# Mutating a helical minibinder against a GatB/YqeY domain-containing protein

A loop arginine stood out in the otherwise helical binding site on this target, a GatB/YqeY domain-containing protein. All structures and binding effects here were computed, and none was checked by experiment.

Target sequence: MNMLIDEIKKANMMAMKERNQAKRSAYSSVISRYQLLKSKDPSKEISDADVLSLIQKIVKELDEELESYQKAGREESVQEIQKQKDALKEFIPNQLTEEEIKTIILSLPDRSIPIVMKHFSMNYRGKVDMSLVNKVLKSL

Starting 66-residue minibinder: NDVIDELEEALRKLRRVRQRLQKALFELEEIGEDEELEDEVASAAIRIFQIEQKLKKEIIRLAKAQ

That arginine, R74, formed salt bridges with D5 and E8 on the binder's first helix. Further along that helix, R18 and Q22 hydrogen-bonded to target S28 and S32, while K23 and F26 rested on target M16 and M13. The second helix set I46 against target Q35, F49 against S29, S32 and R33, K56 and I60 against E65, and I59 against Y69.

Each candidate was built from and compared with the best design up to that point, called the working design.

## E to L at position 8

Changing E to L at position 8 was predicted to be harmless but no better, so E8 stayed. The glutamate's salt bridge with target R74 gave way to glancing leucine contacts with Y69, R74 and S77, and binder Q19 lost its hydrogen bond to target R24. This particular charge pair seemed dispensable, perhaps because binder D5 could still serve the arginine.

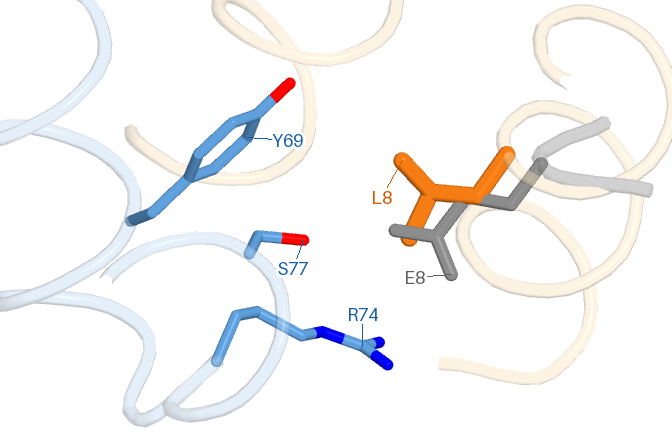
E to L at position 8, with the old side chain gray, the new one orange and target Y69, R74 and S77 blue. Each close-up shows one of several predicted models, with close polar atoms joined by dashes; a bond that most other predictions lack is treated as absent in the text.

## D to Q at position 5 and R to N at position 15

The candidate combining D to Q at position 5 with R to N at position 15 ranked about level and was not kept. Q5 gave up the salt bridge to target R74. N15 hydrogen-bonded to target S25, where the arginine had only packed, and binder Q19 also bonded to that serine. Binder I59 came off target Y69. The gains and losses may have cancelled.

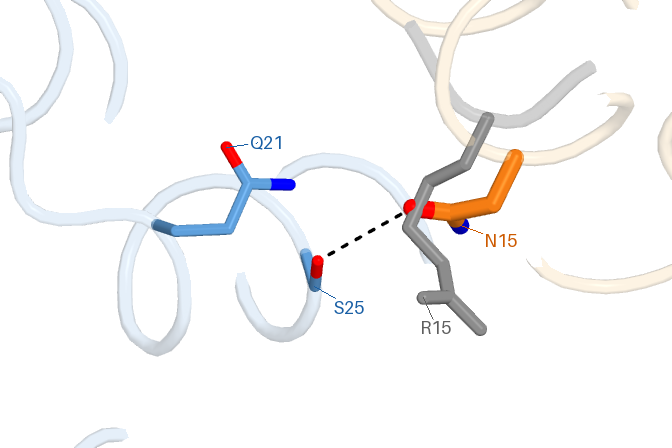
R to N at position 15, beside target Q21 and S25.

## E to I at position 8 and F to N at position 49

The calculation disfavored E to I at position 8 together with F to N at position 49, and both were dropped. E8 had paired with target R74, and F49 had covered target S29, S32 and R33. The candidate could not be placed reliably, leaving its contacts unknown. Since leucine had been tolerated at position 8, losing the aromatic ring was the likelier cause, though this pair could not establish that.

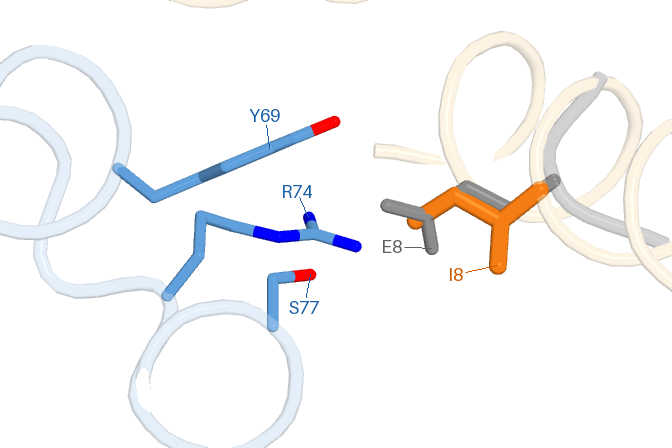
E to I at position 8, laid onto the earlier design's pose, with target Y69, R74 and S77.

## R to K at position 16

Swapping R to K at position 16 left the ranking essentially unchanged, and the working design kept its arginine. Neither side chain held a lasting target contact from this spot on the first helix. Both are long, positive and comfortable in helices, which probably made them interchangeable.

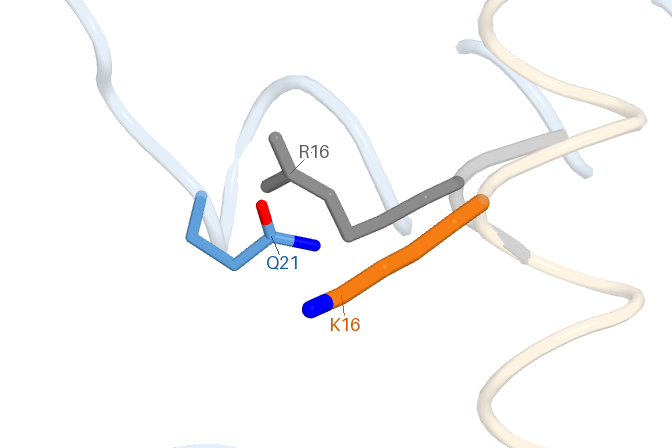
R to K at position 16, with target Q21.

## R to P at position 15 and I to K at position 46

Pairing R to P at position 15 with I to K at position 46 was predicted to be harmful, so neither was retained. R15 had lain against target S25 and I46 against target Q35, but the candidate gave no trustworthy binding arrangement. Proline lacks the backbone NH needed in mid-helix, and lysine put a charge where a hydrophobic side chain had packed. Either or both could have been responsible.

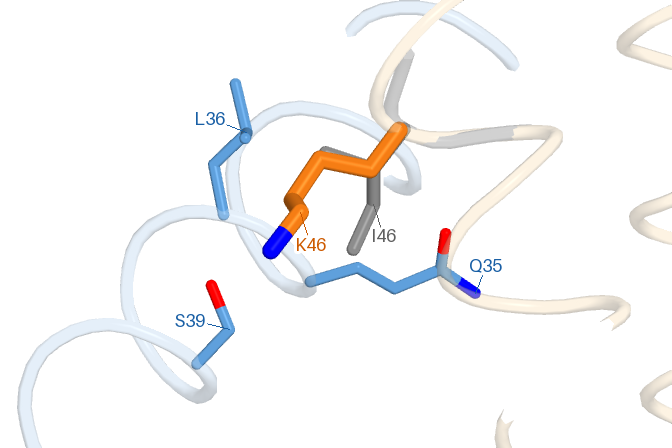
I to K at position 46, near target Q35, L36 and S39.

## A to V at position 24

With A to V at position 24, the candidate ranked much like the working design and was set aside. Neither residue engaged the target consistently. Valine generally suits helices less well than alanine, but any cost to the first helix did not show in the ranking.

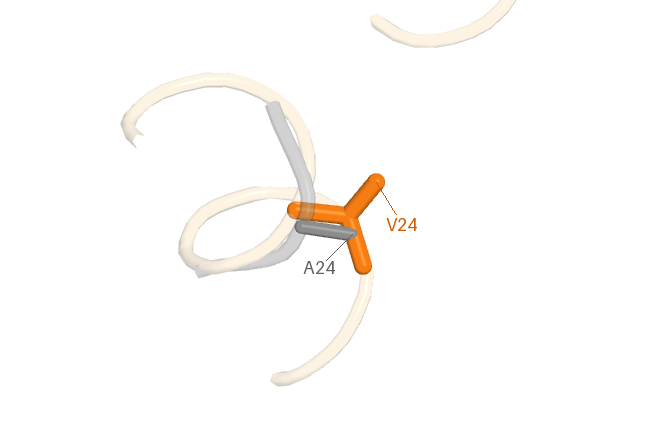
A to V at position 24, with no target residue close enough to draw.

## R to I at position 18

Mutating R to I at position 18 ranked far higher, and this candidate became the working design. The arginine had hydrogen-bonded to target S28, including its backbone, and to S32, whereas isoleucine merely grazed both serines. One turn along the first helix, binder Q22 gained a hydrogen bond to target S28 and packing against I31. Binder Q19 lost its bond to target R24, and I59 its contact with target Y69.

One reading is that the arginine had crowded the serines, and a compact side chain let Q22 settle in. Arginine is also costly to immobilize and strip of water, so its hydrogen bonds may never have paid their way.

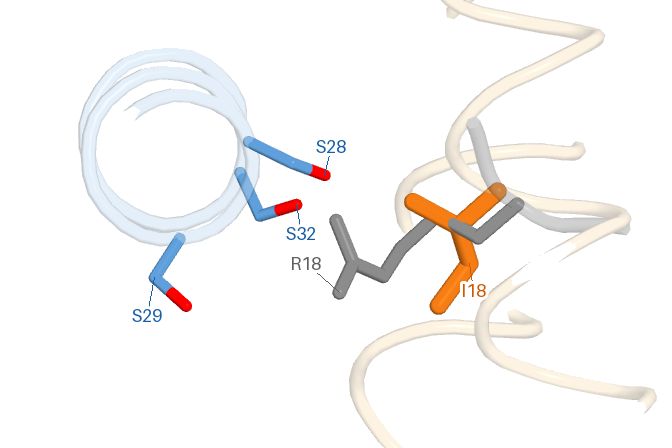
R to I at position 18, facing target S28, S29 and S32.

## D to I at position 2

The calculation was indifferent to D to I at position 2, which was not carried forward. At the very start of the first helix, neither residue made a persistent target contact, so the added hydrophobic surface apparently had nothing to bury itself against.

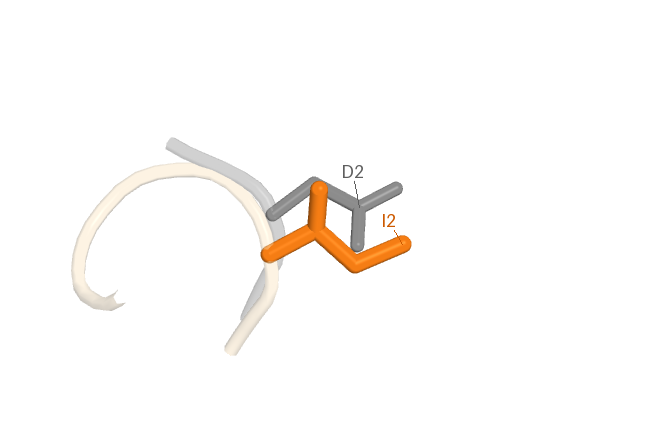
D to I at position 2, with the old binder laid onto the new pose and no target residue near enough to draw.

## F to L at position 49 and Q to H at position 53

Together, F to L at position 49 and Q to H at position 53 ranked far lower and were discarded. In the working design, F49 lay across target S32, R33 and L36, while Q53, a turn along the second helix, brushed R33. No dependable placement emerged for the candidate. Leucine may have been a poor substitute for the broad, flat ring, but the histidine's share could not be separated out.

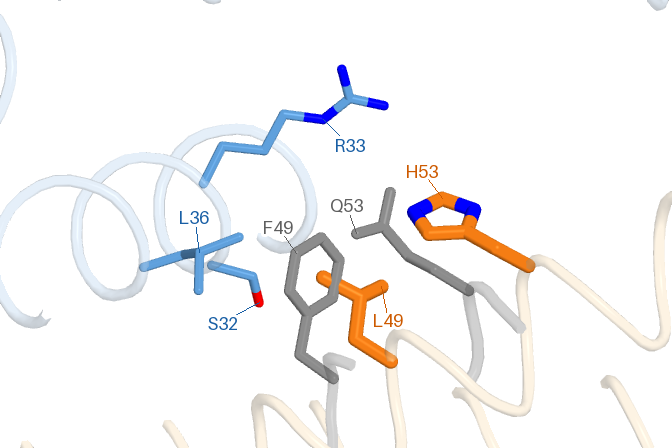
F to L at position 49 and Q to H at position 53, with target S32, R33 and L36.

## L to M at position 25

Changing L to M at position 25 came out neutral in the prediction, so leucine remained. From the first helix, the flexible methionine packed against target Q35, which leucine had only skimmed. Binder Q53 also gained a hydrogen bond to target R33, and I60 reached target Y69. The contacts did not explain why these additions brought no benefit.

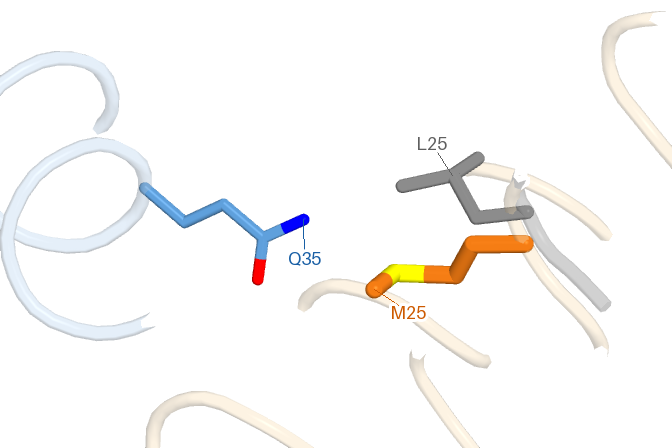
L to M at position 25, next to target Q35.

## I to Y at position 46

The mutation I to Y at position 46 was disfavored and was not adopted. Isoleucine had sat against target Q35, while the larger tyrosine rested on L36 and S39 instead. Binder Q50 lost its packing on target L36, although Q19 and Q53 gained hydrogen bonds to target R24 and R33. The ring may have displaced its neighbor while abandoning a better fit at Q35.

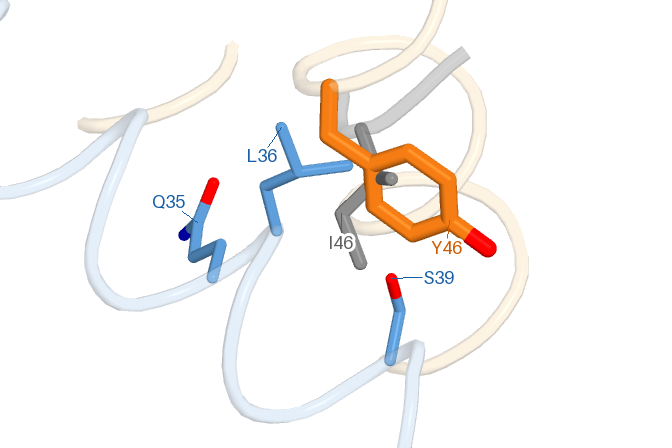
I to Y at position 46, alongside target Q35, L36 and S39.

## F to Q at position 49

On its own, F to Q at position 49 was predicted to be very harmful, and F49 stayed. Glutamine kept the packing against target S32 but lost that against R33 and L36. A phenyl ring can cover both a leucine and the aliphatic stem of an arginine, which a narrower polar amide presumably could not. This isolated the importance of F49 and fitted both earlier candidates that had replaced it.

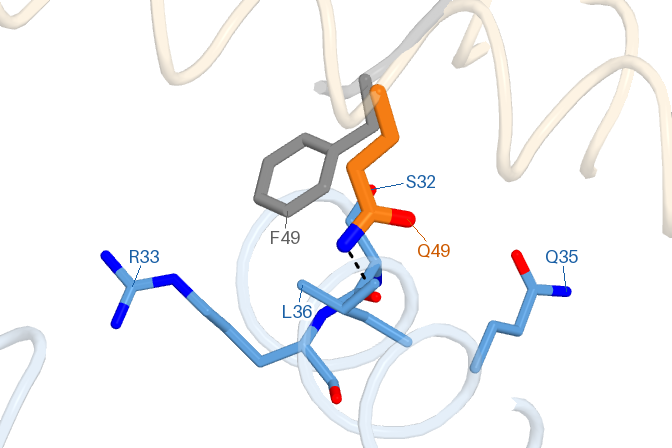
F to Q at position 49, with target S32, R33, Q35 and L36.

## A to I at position 42 and A to L at position 63

The calculation favored A to I at position 42 combined with A to L at position 63, and both entered the working design. Neither alanine on the second helix had held a steady target contact. Now L63 packed against target Y69, and I42 lightly touched target Q35. Binder Q19 and Q53 gained hydrogen bonds to target R24 and R33, and I60 gained packing on target S68.

The larger hydrophobic side chains plausibly extended the interface in both directions along the helix. L63 made the clearer contact, but neither mutation was tested alone.

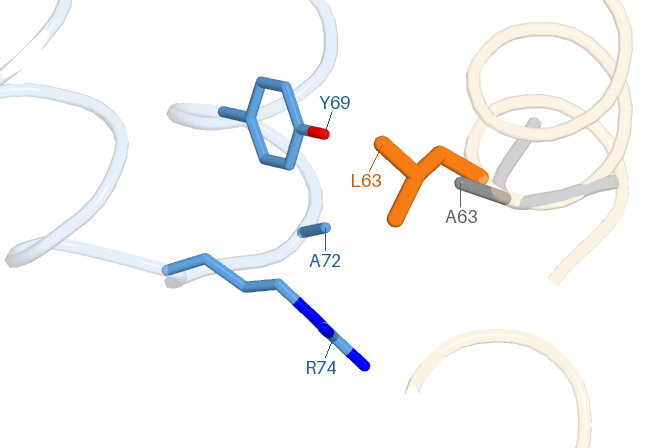
A to L at position 63, with the old binder laid onto the new pose, near target Y69, A72 and R74.

## Q to L at position 22 and I to V at position 42

A candidate carrying Q to L at position 22 and I to V at position 42 ranked lower and was dropped. Leucine preserved the packing against target S28 and I31 but could not make glutamine's hydrogen bonds to S28 and S32. Valine grazed target Q35 much as isoleucine had. Binder F49 lost contact with target L36, while Q19 gained packing on target R24. Losing the amide looked like the main cost, although the valine could have contributed.

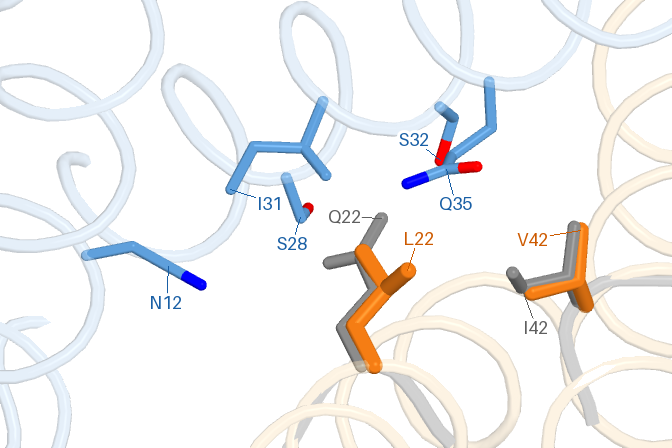
Q to L at position 22 and I to V at position 42, with target N12, S28, I31, S32 and Q35.

## K to R at position 64

Substituting K to R at position 64 made no appreciable difference to the ranking, so lysine was kept. Near the end of the second helix, arginine turned a faint contact with target S68 into a hydrogen bond. At the rim of an interface, competition from water may leave such a bond worth little.

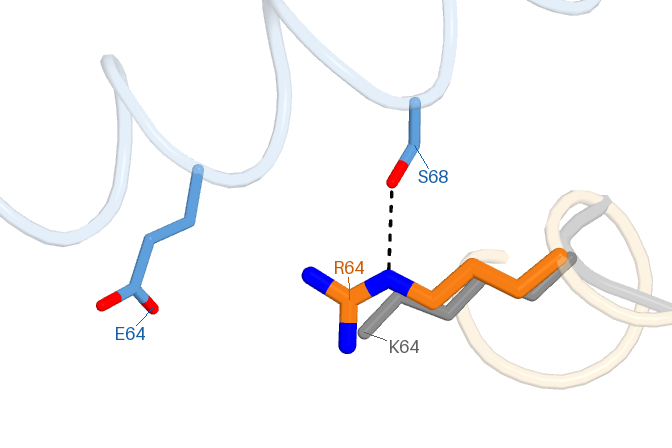
K to R at position 64, near target E64 and S68.

## K to Y at position 23

The mutation K to Y at position 23 was predicted to be harmless, without enough benefit to change the working design. Both side chains reached from the first helix to lie against target M13 and M16. Lysine's hydrocarbon stem apparently served these methionines about as well as an aromatic ring.

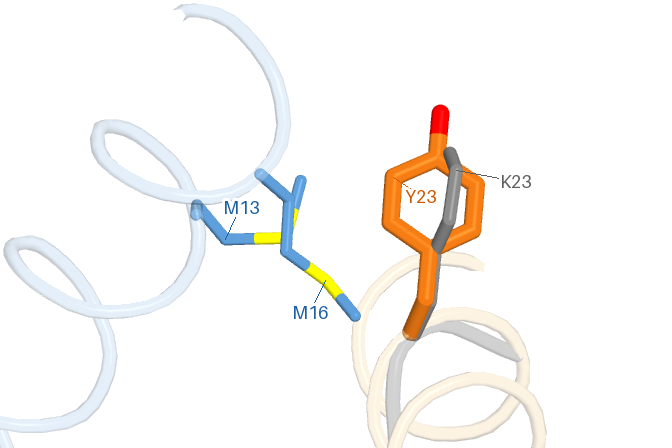
K to Y at position 23, against target M13 and M16.

## The final design and what the target wanted

The best design ranked far higher than the start and had a confidently predicted interface. It carried R to I at position 18, A to I at position 42 and A to L at position 63.

Final sequence: NDVIDELEEALRKLRRVIQRLQKALFELEEIGEDEELEDEVISAAIRIFQIEQKLKKEIIRLLKAQ

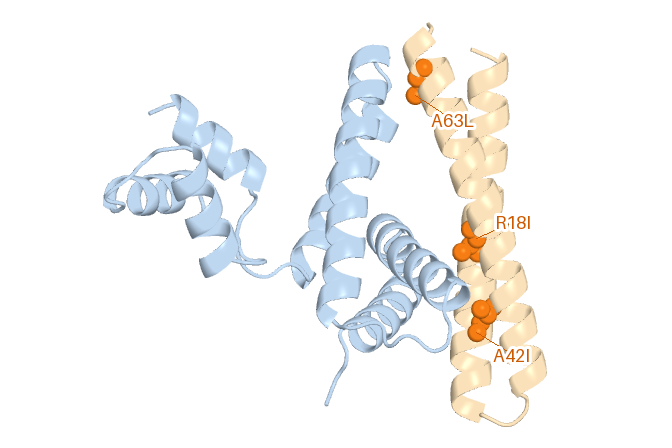
The whole final complex, with the target pale blue, the binder pale orange and the side chains that differ from the start as orange spheres.

The predictions favored an aromatic ring at binder position 49, spread over target S32, R33 and L36. They also appeared to favor an amide at position 22, bonded to target S28 and S32, and strongly preferred a compact hydrophobic neighbor, isoleucine, over arginine at position 18. Along the second helix, they favored isoleucine at position 46 against target Q35 and, as a pair, larger aliphatic residues at positions 42 and 63, the latter on target Y69.

The edges were more forgiving. Lysine or tyrosine at position 23 could cover the target methionines, and candidates lacking either the D5 or the E8 salt bridge to target R74 could hold their rank. Extra contacts from positions 25 and 64 earned no clear gain.

The calculations argued against replacing F49 or putting a bulky ring at position 46. With less certainty, because those mutations came in pairs, they also argued against removing the Q22 amide, placing a charge at position 46 or introducing proline into the first helix.